Client: The target is a bacterial methylated-DNA--[protein]-cysteine S-methyltransferase, a DNA repair enzyme. Its sequence is: MKKDQIVHHFIFQTNFGYSAIFYKKSPFLLTRIILPETNHKNKRQNYKPHQKAIIISKSIIDYFNGVPVHMLKPSWEWLDAGELTELQKSVYSATVKIPYGKLSSYKKIAQAINRPNAYRFVGATLAKNPFPILIPCHRVIRSNNTIGQFAGGKNLKIKMIELERDTVKKFNFKPLSSNHL

The starting design is a 68-residue minibinder: MTYEEKLKQYIKIFSSLKRAYKFLGYSDEEVVKKLKEEAVRRIKAADSKEEAKELAKIFKEALKEVLK

Where does it sit?

Consultant: On a largely helical patch from target K52 to W78, and on the target's C-terminal stretch from T167 to L176. Every structure and outcome here is computed, and no binding has been measured.

Client: Take the start as the working design. How does it fare with M to F at position 1, S to V at position 16 and D to H at position 47?

Consultant: That mutant is a large predicted loss, with no reliable placement on the target. Originally, binder M1 rests against target K170 and F171, S16 grazes target D62 and M71, and D47 hydrogen-bonds to target N172 and forms a salt bridge with K174. Histidine gives up that negative charge, but any of the changes could be responsible.

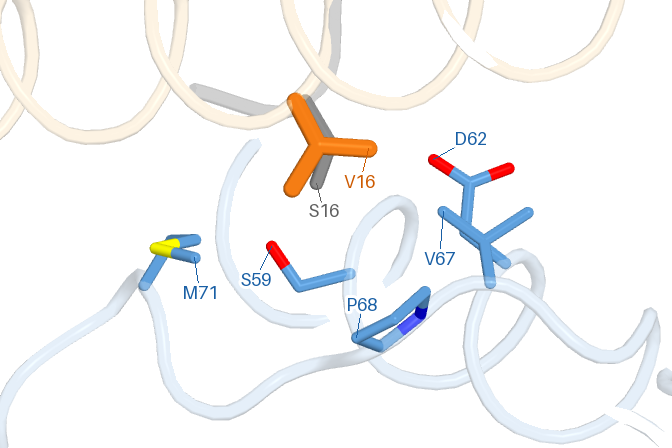
S to V at position 16 near target S59, D62 and M71, with the old side chain gray, the new one orange and target residues blue. Here and below, any dashes link polar atoms that lie close in one sampled model; a bond that most other predictions lack is treated as absent in the text.

Client: And I to R at position 13, R to L at position 19 and R to A at position 42?

Consultant: It comes out far behind in the prediction, with no dependable pose. Binder I13 lies against target P68 and F173, R19 pairs with target D62, and R42 lines target F173 and L176 while hydrogen-bonding to the K174 backbone. The mutant puts a charge into a nonpolar contact and removes both polar links, so the blame cannot be divided.

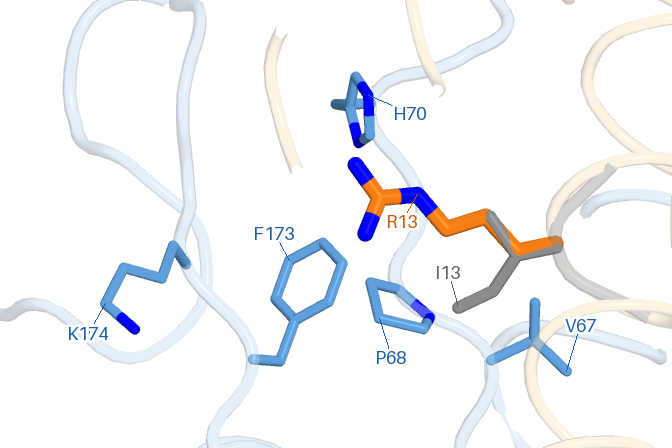
I to R at position 13, overlaid on the earlier pose, with target P68 and F173.

Client: What about S to W at position 16 alone?

Consultant: It scores far below the working design, and its placement is uncertain. Serine, on the binder's first helix, only brushes target S59, D62 and M71. I infer that such light contact need not mean there is room for an indole ring.

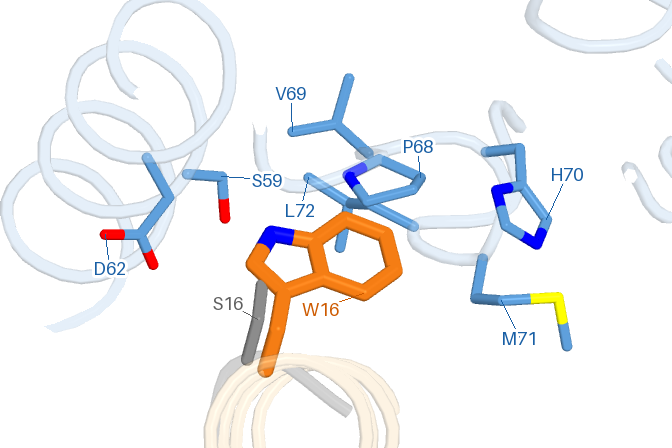
S to W at position 16, with target S59, D62 and M71.

Client: Suppose we take Q to L at position 9, L to E at position 17 and R to W at position 19.

Consultant: That is a plain predicted loss. Binder L9 still touches target F171 but lacks glutamine's hydrogen bond to the G66 backbone. E17 only skims target M71, which leucine lay against. W19 meets target I55 and K58 but gives up the D62 salt bridge. Binder R42 and A45 also lose contacts with the C-terminal stretch, so the damage may have several sources.

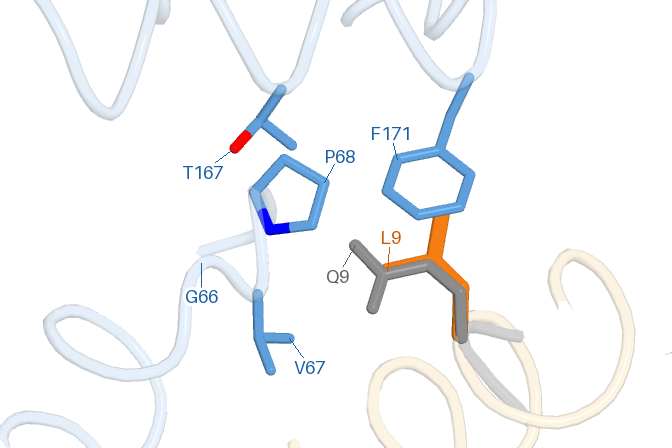
Q to L at position 9, with target G66, P68 and F171.

Client: How about L to K at position 7, Q to K at position 9 and F to K at position 23?

Consultant: The mutant falls far behind in the prediction and finds no convincing pose. Binder L7 has no steady target contact, while Q9 bonds to target G66. F23 nestles among target K52, I55, I56, L72 and W78, a mostly hydrophobic pocket that probably suits lysine poorly, though that change is not isolated.

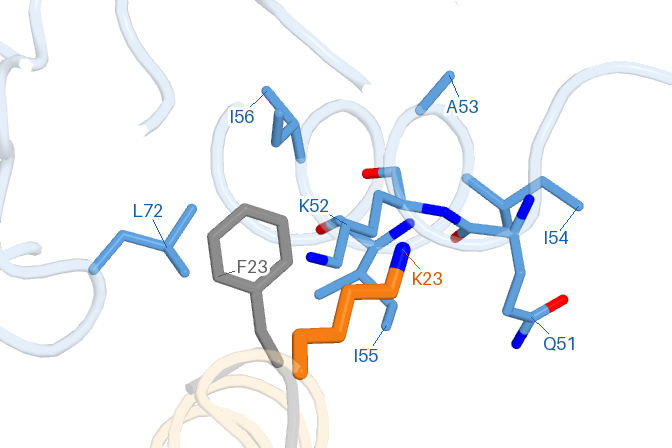
F to K at position 23, overlaid on the earlier pose, with target K52, I55, I56 and L72.

Client: And F to I at position 23 by itself?

Consultant: It is predicted to be severely damaging, leaving no trustworthy pose. Isoleucine is hydrophobic, but it is shorter and branches near the backbone, so it may not fill the space the ring occupies between target I56, L72 and W78.

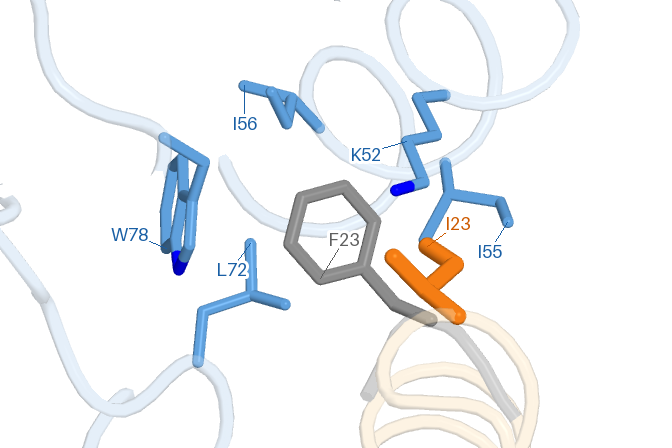
F to I at position 23, overlaid on the earlier pose, with target I56, L72 and W78.

Client: What happens with I to Q at position 13, F to E at position 23 and R to L at position 42?

Consultant: A large predicted loss, with the binder's position unresolved. Two hydrophobic contacts become polar, one beside target P68 and one in the W78 pocket, and leucine cannot make arginine's side-chain hydrogen bonds near target K174. Each could contribute.

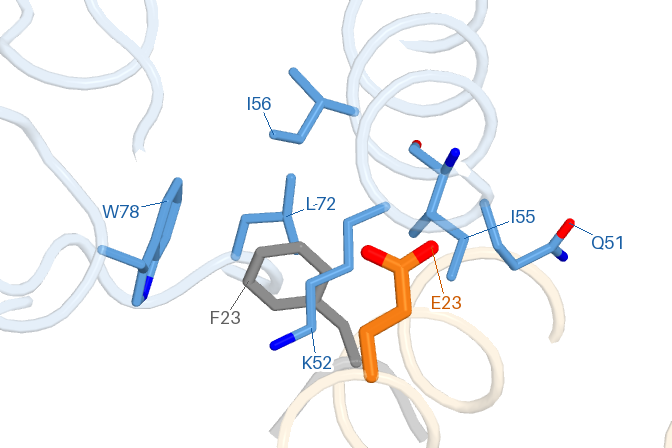
F to E at position 23, overlaid on the earlier pose, with target K52, I56 and W78.

Client: What does R to N at position 42 do?

Consultant: It scores far below the working design, without a reliable pose. From the binder's second helix, arginine runs along target F173 and L176 and reaches the K174 backbone. Asparagine can hydrogen-bond too, but is probably too short to do both jobs.

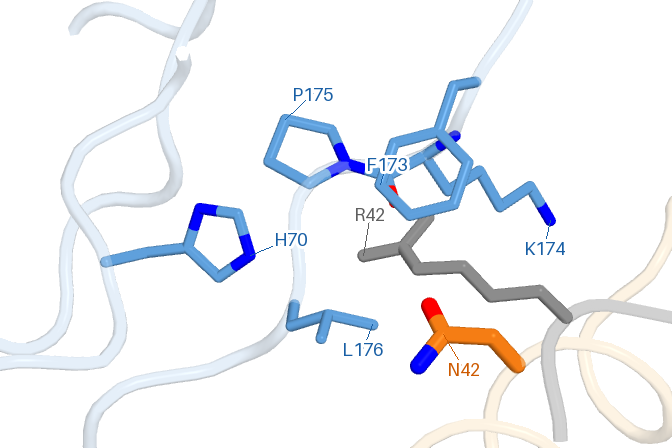
R to N at position 42, with target F173, K174 and L176.

Client: Consider I to V at position 13, A to M at position 20 and F to L at position 23.

Consultant: The set is predicted to be tolerated, scoring about level, and the working design stays. Binder V13 keeps target P68 but loses F173, M20 keeps L72 but loses M71, and L23 holds K52, I56 and W78 without I55 or L72. Binder Y10, R19 and L24 pick up target F173, I55 and L72 respectively, which may compensate, although binder D47 loses its bond to N172.

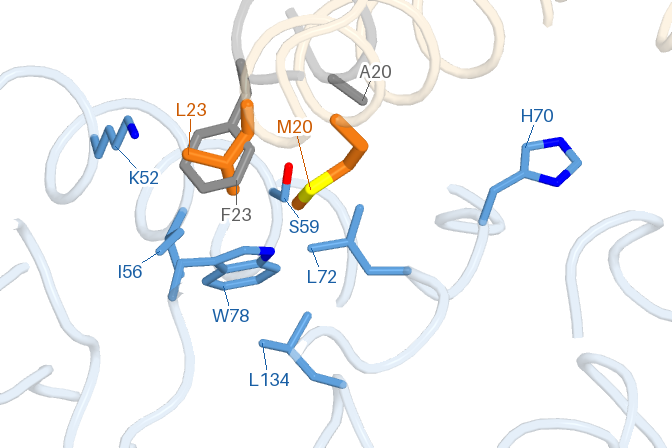
F to L at position 23 and A to M at position 20, with target I56, L72 and W78.

Client: And R to Y at position 41?

Consultant: The prediction puts it far behind, with no credible placement. Binder R41, on the second helix, makes only glancing contact with target L176, so the contacts do not explain this result.

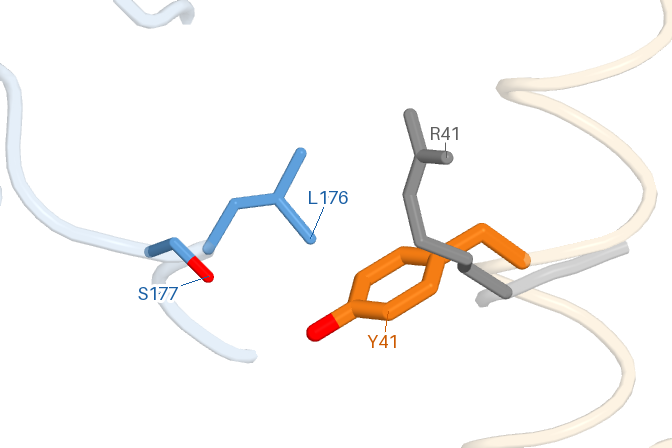
R to Y at position 41, with target L176 and S177.

Client: How does F to Y at position 23 fare?

Consultant: It is a plain predicted loss. The modelled binder takes a different pose, with Y23 against target H9, K43 and R44 and a backbone-to-backbone hydrogen bond to K43. The added hydroxyl may be hard to accommodate in the original pocket.

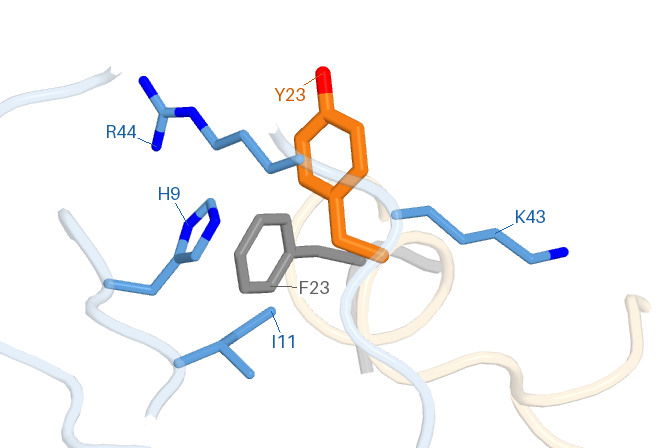
F to Y at position 23, with the old binder overlaid on the new pose, near target H9, K43 and R44.

Client: And F to M at position 23?

Consultant: That scores far below the working design and yields no dependable pose. Methionine is nonpolar but slim and flexible, and may not reproduce the ring's broad contact with target I55, I56, L72 and W78. Shape seems to matter as well as hydrophobicity.

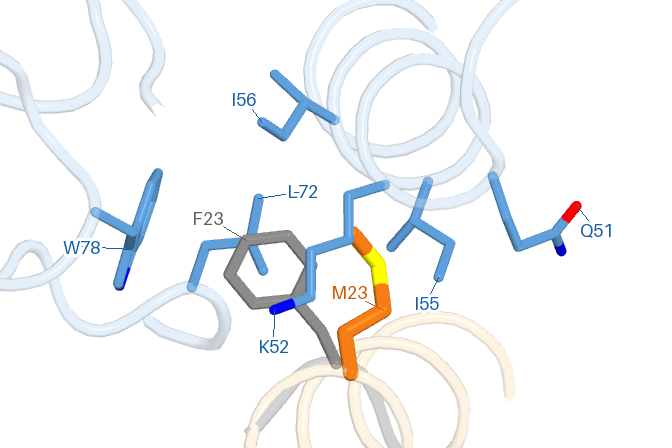
F to M at position 23, overlaid on the earlier pose, with target I55, I56, L72 and W78.

Client: What about Q to W at position 9, I to M at position 13 and A to F at position 20?

Consultant: This mutant comes out plainly ahead in the prediction and becomes the working design, with all three changes. Binder W9 keeps the hydrogen bond to the target G66 backbone and the F171 contact, and adds P68, T167 and F173. M13 touches only target F173, while F20 trades M71 for K73 and W78, keeping L72. Binder S16 gains a hydrogen bond to target D62, but F23 shifts from target L72 to F28, and D47 loses its N172 bond. This comparison alone credits no single change.

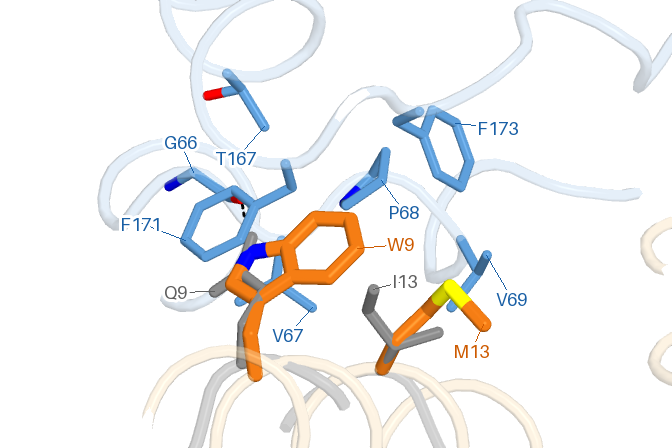
Q to W at position 9 and I to M at position 13, with target G66, P68, F171 and F173.

Client: From there, what does W to I at position 9 do?

Consultant: It brings a large predicted loss. Isoleucine retains target P68 and F171 but loses T167, F173 and the G66 bond, and binder S16 lets go of target D62. A new contact between binder L17 and target H70 does not make up for it. Tryptophan's value probably lies in combining a wide nonpolar face with a hydrogen-bond donor.

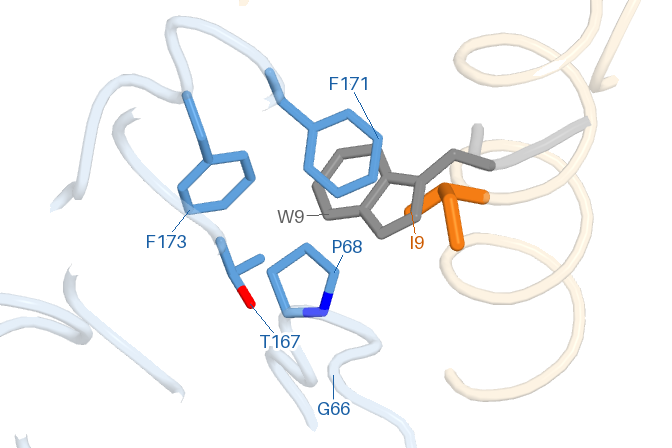
W to I at position 9, with target G66, P68, T167, F171 and F173.

Client: And F back to A at position 20?

Consultant: That is predicted to be plainly advantageous, so the working design is now the start plus W9 and M13. Alanine keeps target L72 and gives up K73 and W78, while binder D47 regains its bond to N172 and F23 leaves target F28. The larger ring may have crowded F23, one helical turn away, so its extra contacts were no net benefit.

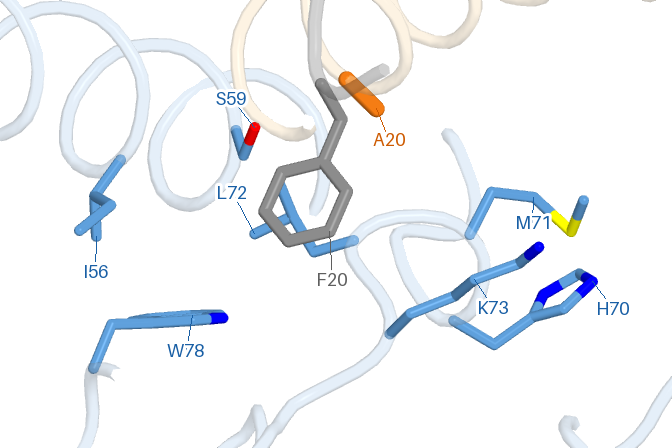
F to A at position 20, with target L72, K73 and W78.

Client: How about S to P at position 16, Y to V at position 26 and R to H at position 41?

Consultant: The mutant scores far below the working design, with no settled pose. Proline removes binder S16's hydrogen bond to target D62 and tends to disrupt helices. Binder Y26, in a loop, only grazes target K73, as R41 does L176. Proline is a reasonable suspect, but position 41 has proved sensitive too.

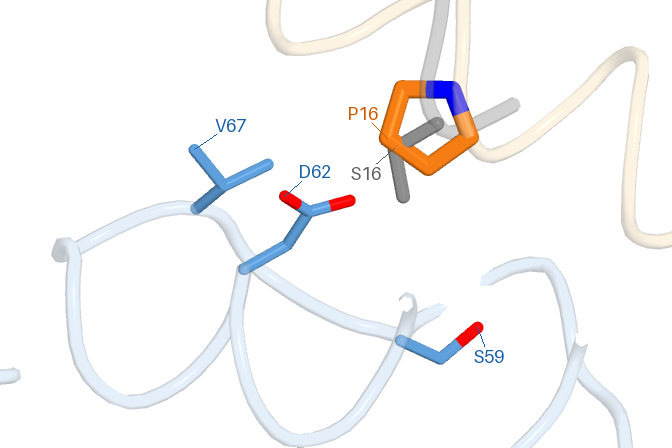
S to P at position 16, with target S59, D62 and V67.

Client: And W back to Q at position 9?

Consultant: It lands far behind in the prediction. Glutamine touches only target F171, here without even the G66 bond. Binder M13 gains target F173, but L17 loses M71, L24 loses K73 and D47 loses its N172 bond. This isolates tryptophan's contribution and suggests that it steadies the wider interface.

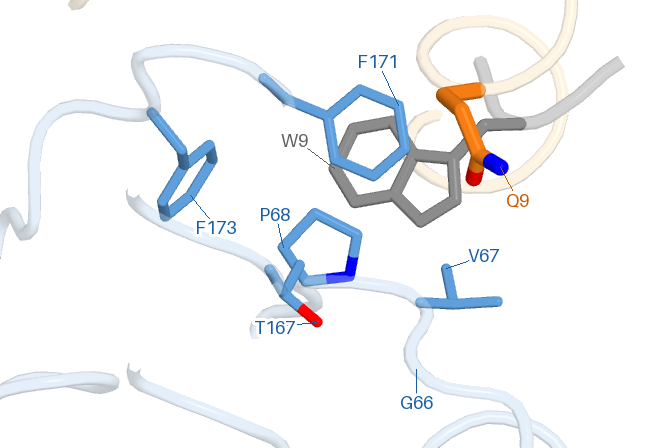
W to Q at position 9, with target G66, P68, F171 and F173.

Client: Which design is best overall?

Consultant: The one with Q to W at position 9 and I to M at position 13. It scores far above the start and has a confidently predicted interface, though M13 makes no steady target contact and its own contribution is unknown. Its sequence is: MTYEEKLKWYIKMFSSLKRAYKFLGYSDEEVVKKLKEEAVRRIKAADSKEEAKELAKIFKEALKEVLK

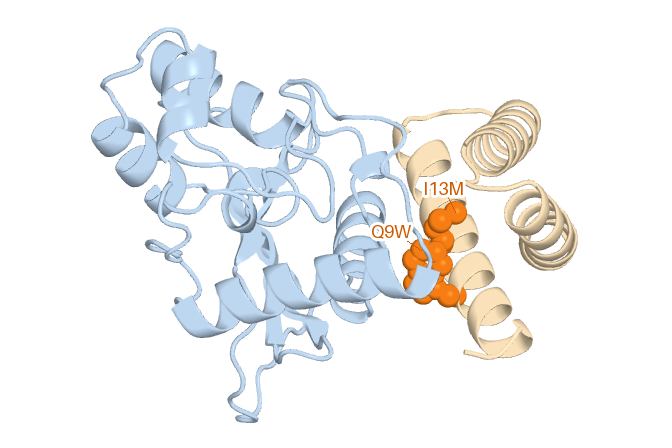
The final complex, with the target pale blue, the binder pale orange and the side chains that differ from the start as orange spheres.

Client: So what does this target want from a binder?

Consultant: The predictions favor two aromatic anchors on the binder's first helix. Tryptophan at position 9 covers target P68, T167, F171 and F173 while hydrogen-bonding to G66. Phenylalanine at position 23 fills the pocket around target I56, L72 and W78, where leucine is tolerated in the company of other changes. Between the anchors, they favor a small serine at 16 facing target D62, and alanine over phenylalanine at 20.

They also favor the long arginine at binder position 42 against target F173, K174 and L176. The best design keeps binder L17 on target M71, R19 paired with D62, and D47 and E51 bonded to N172, though none of these is tested alone. The predictions argue against isoleucine or glutamine at 9, bulk at 16, tyrosine at 41, a short side chain at 42, and isoleucine, methionine, tyrosine or, probably, a charge at 23.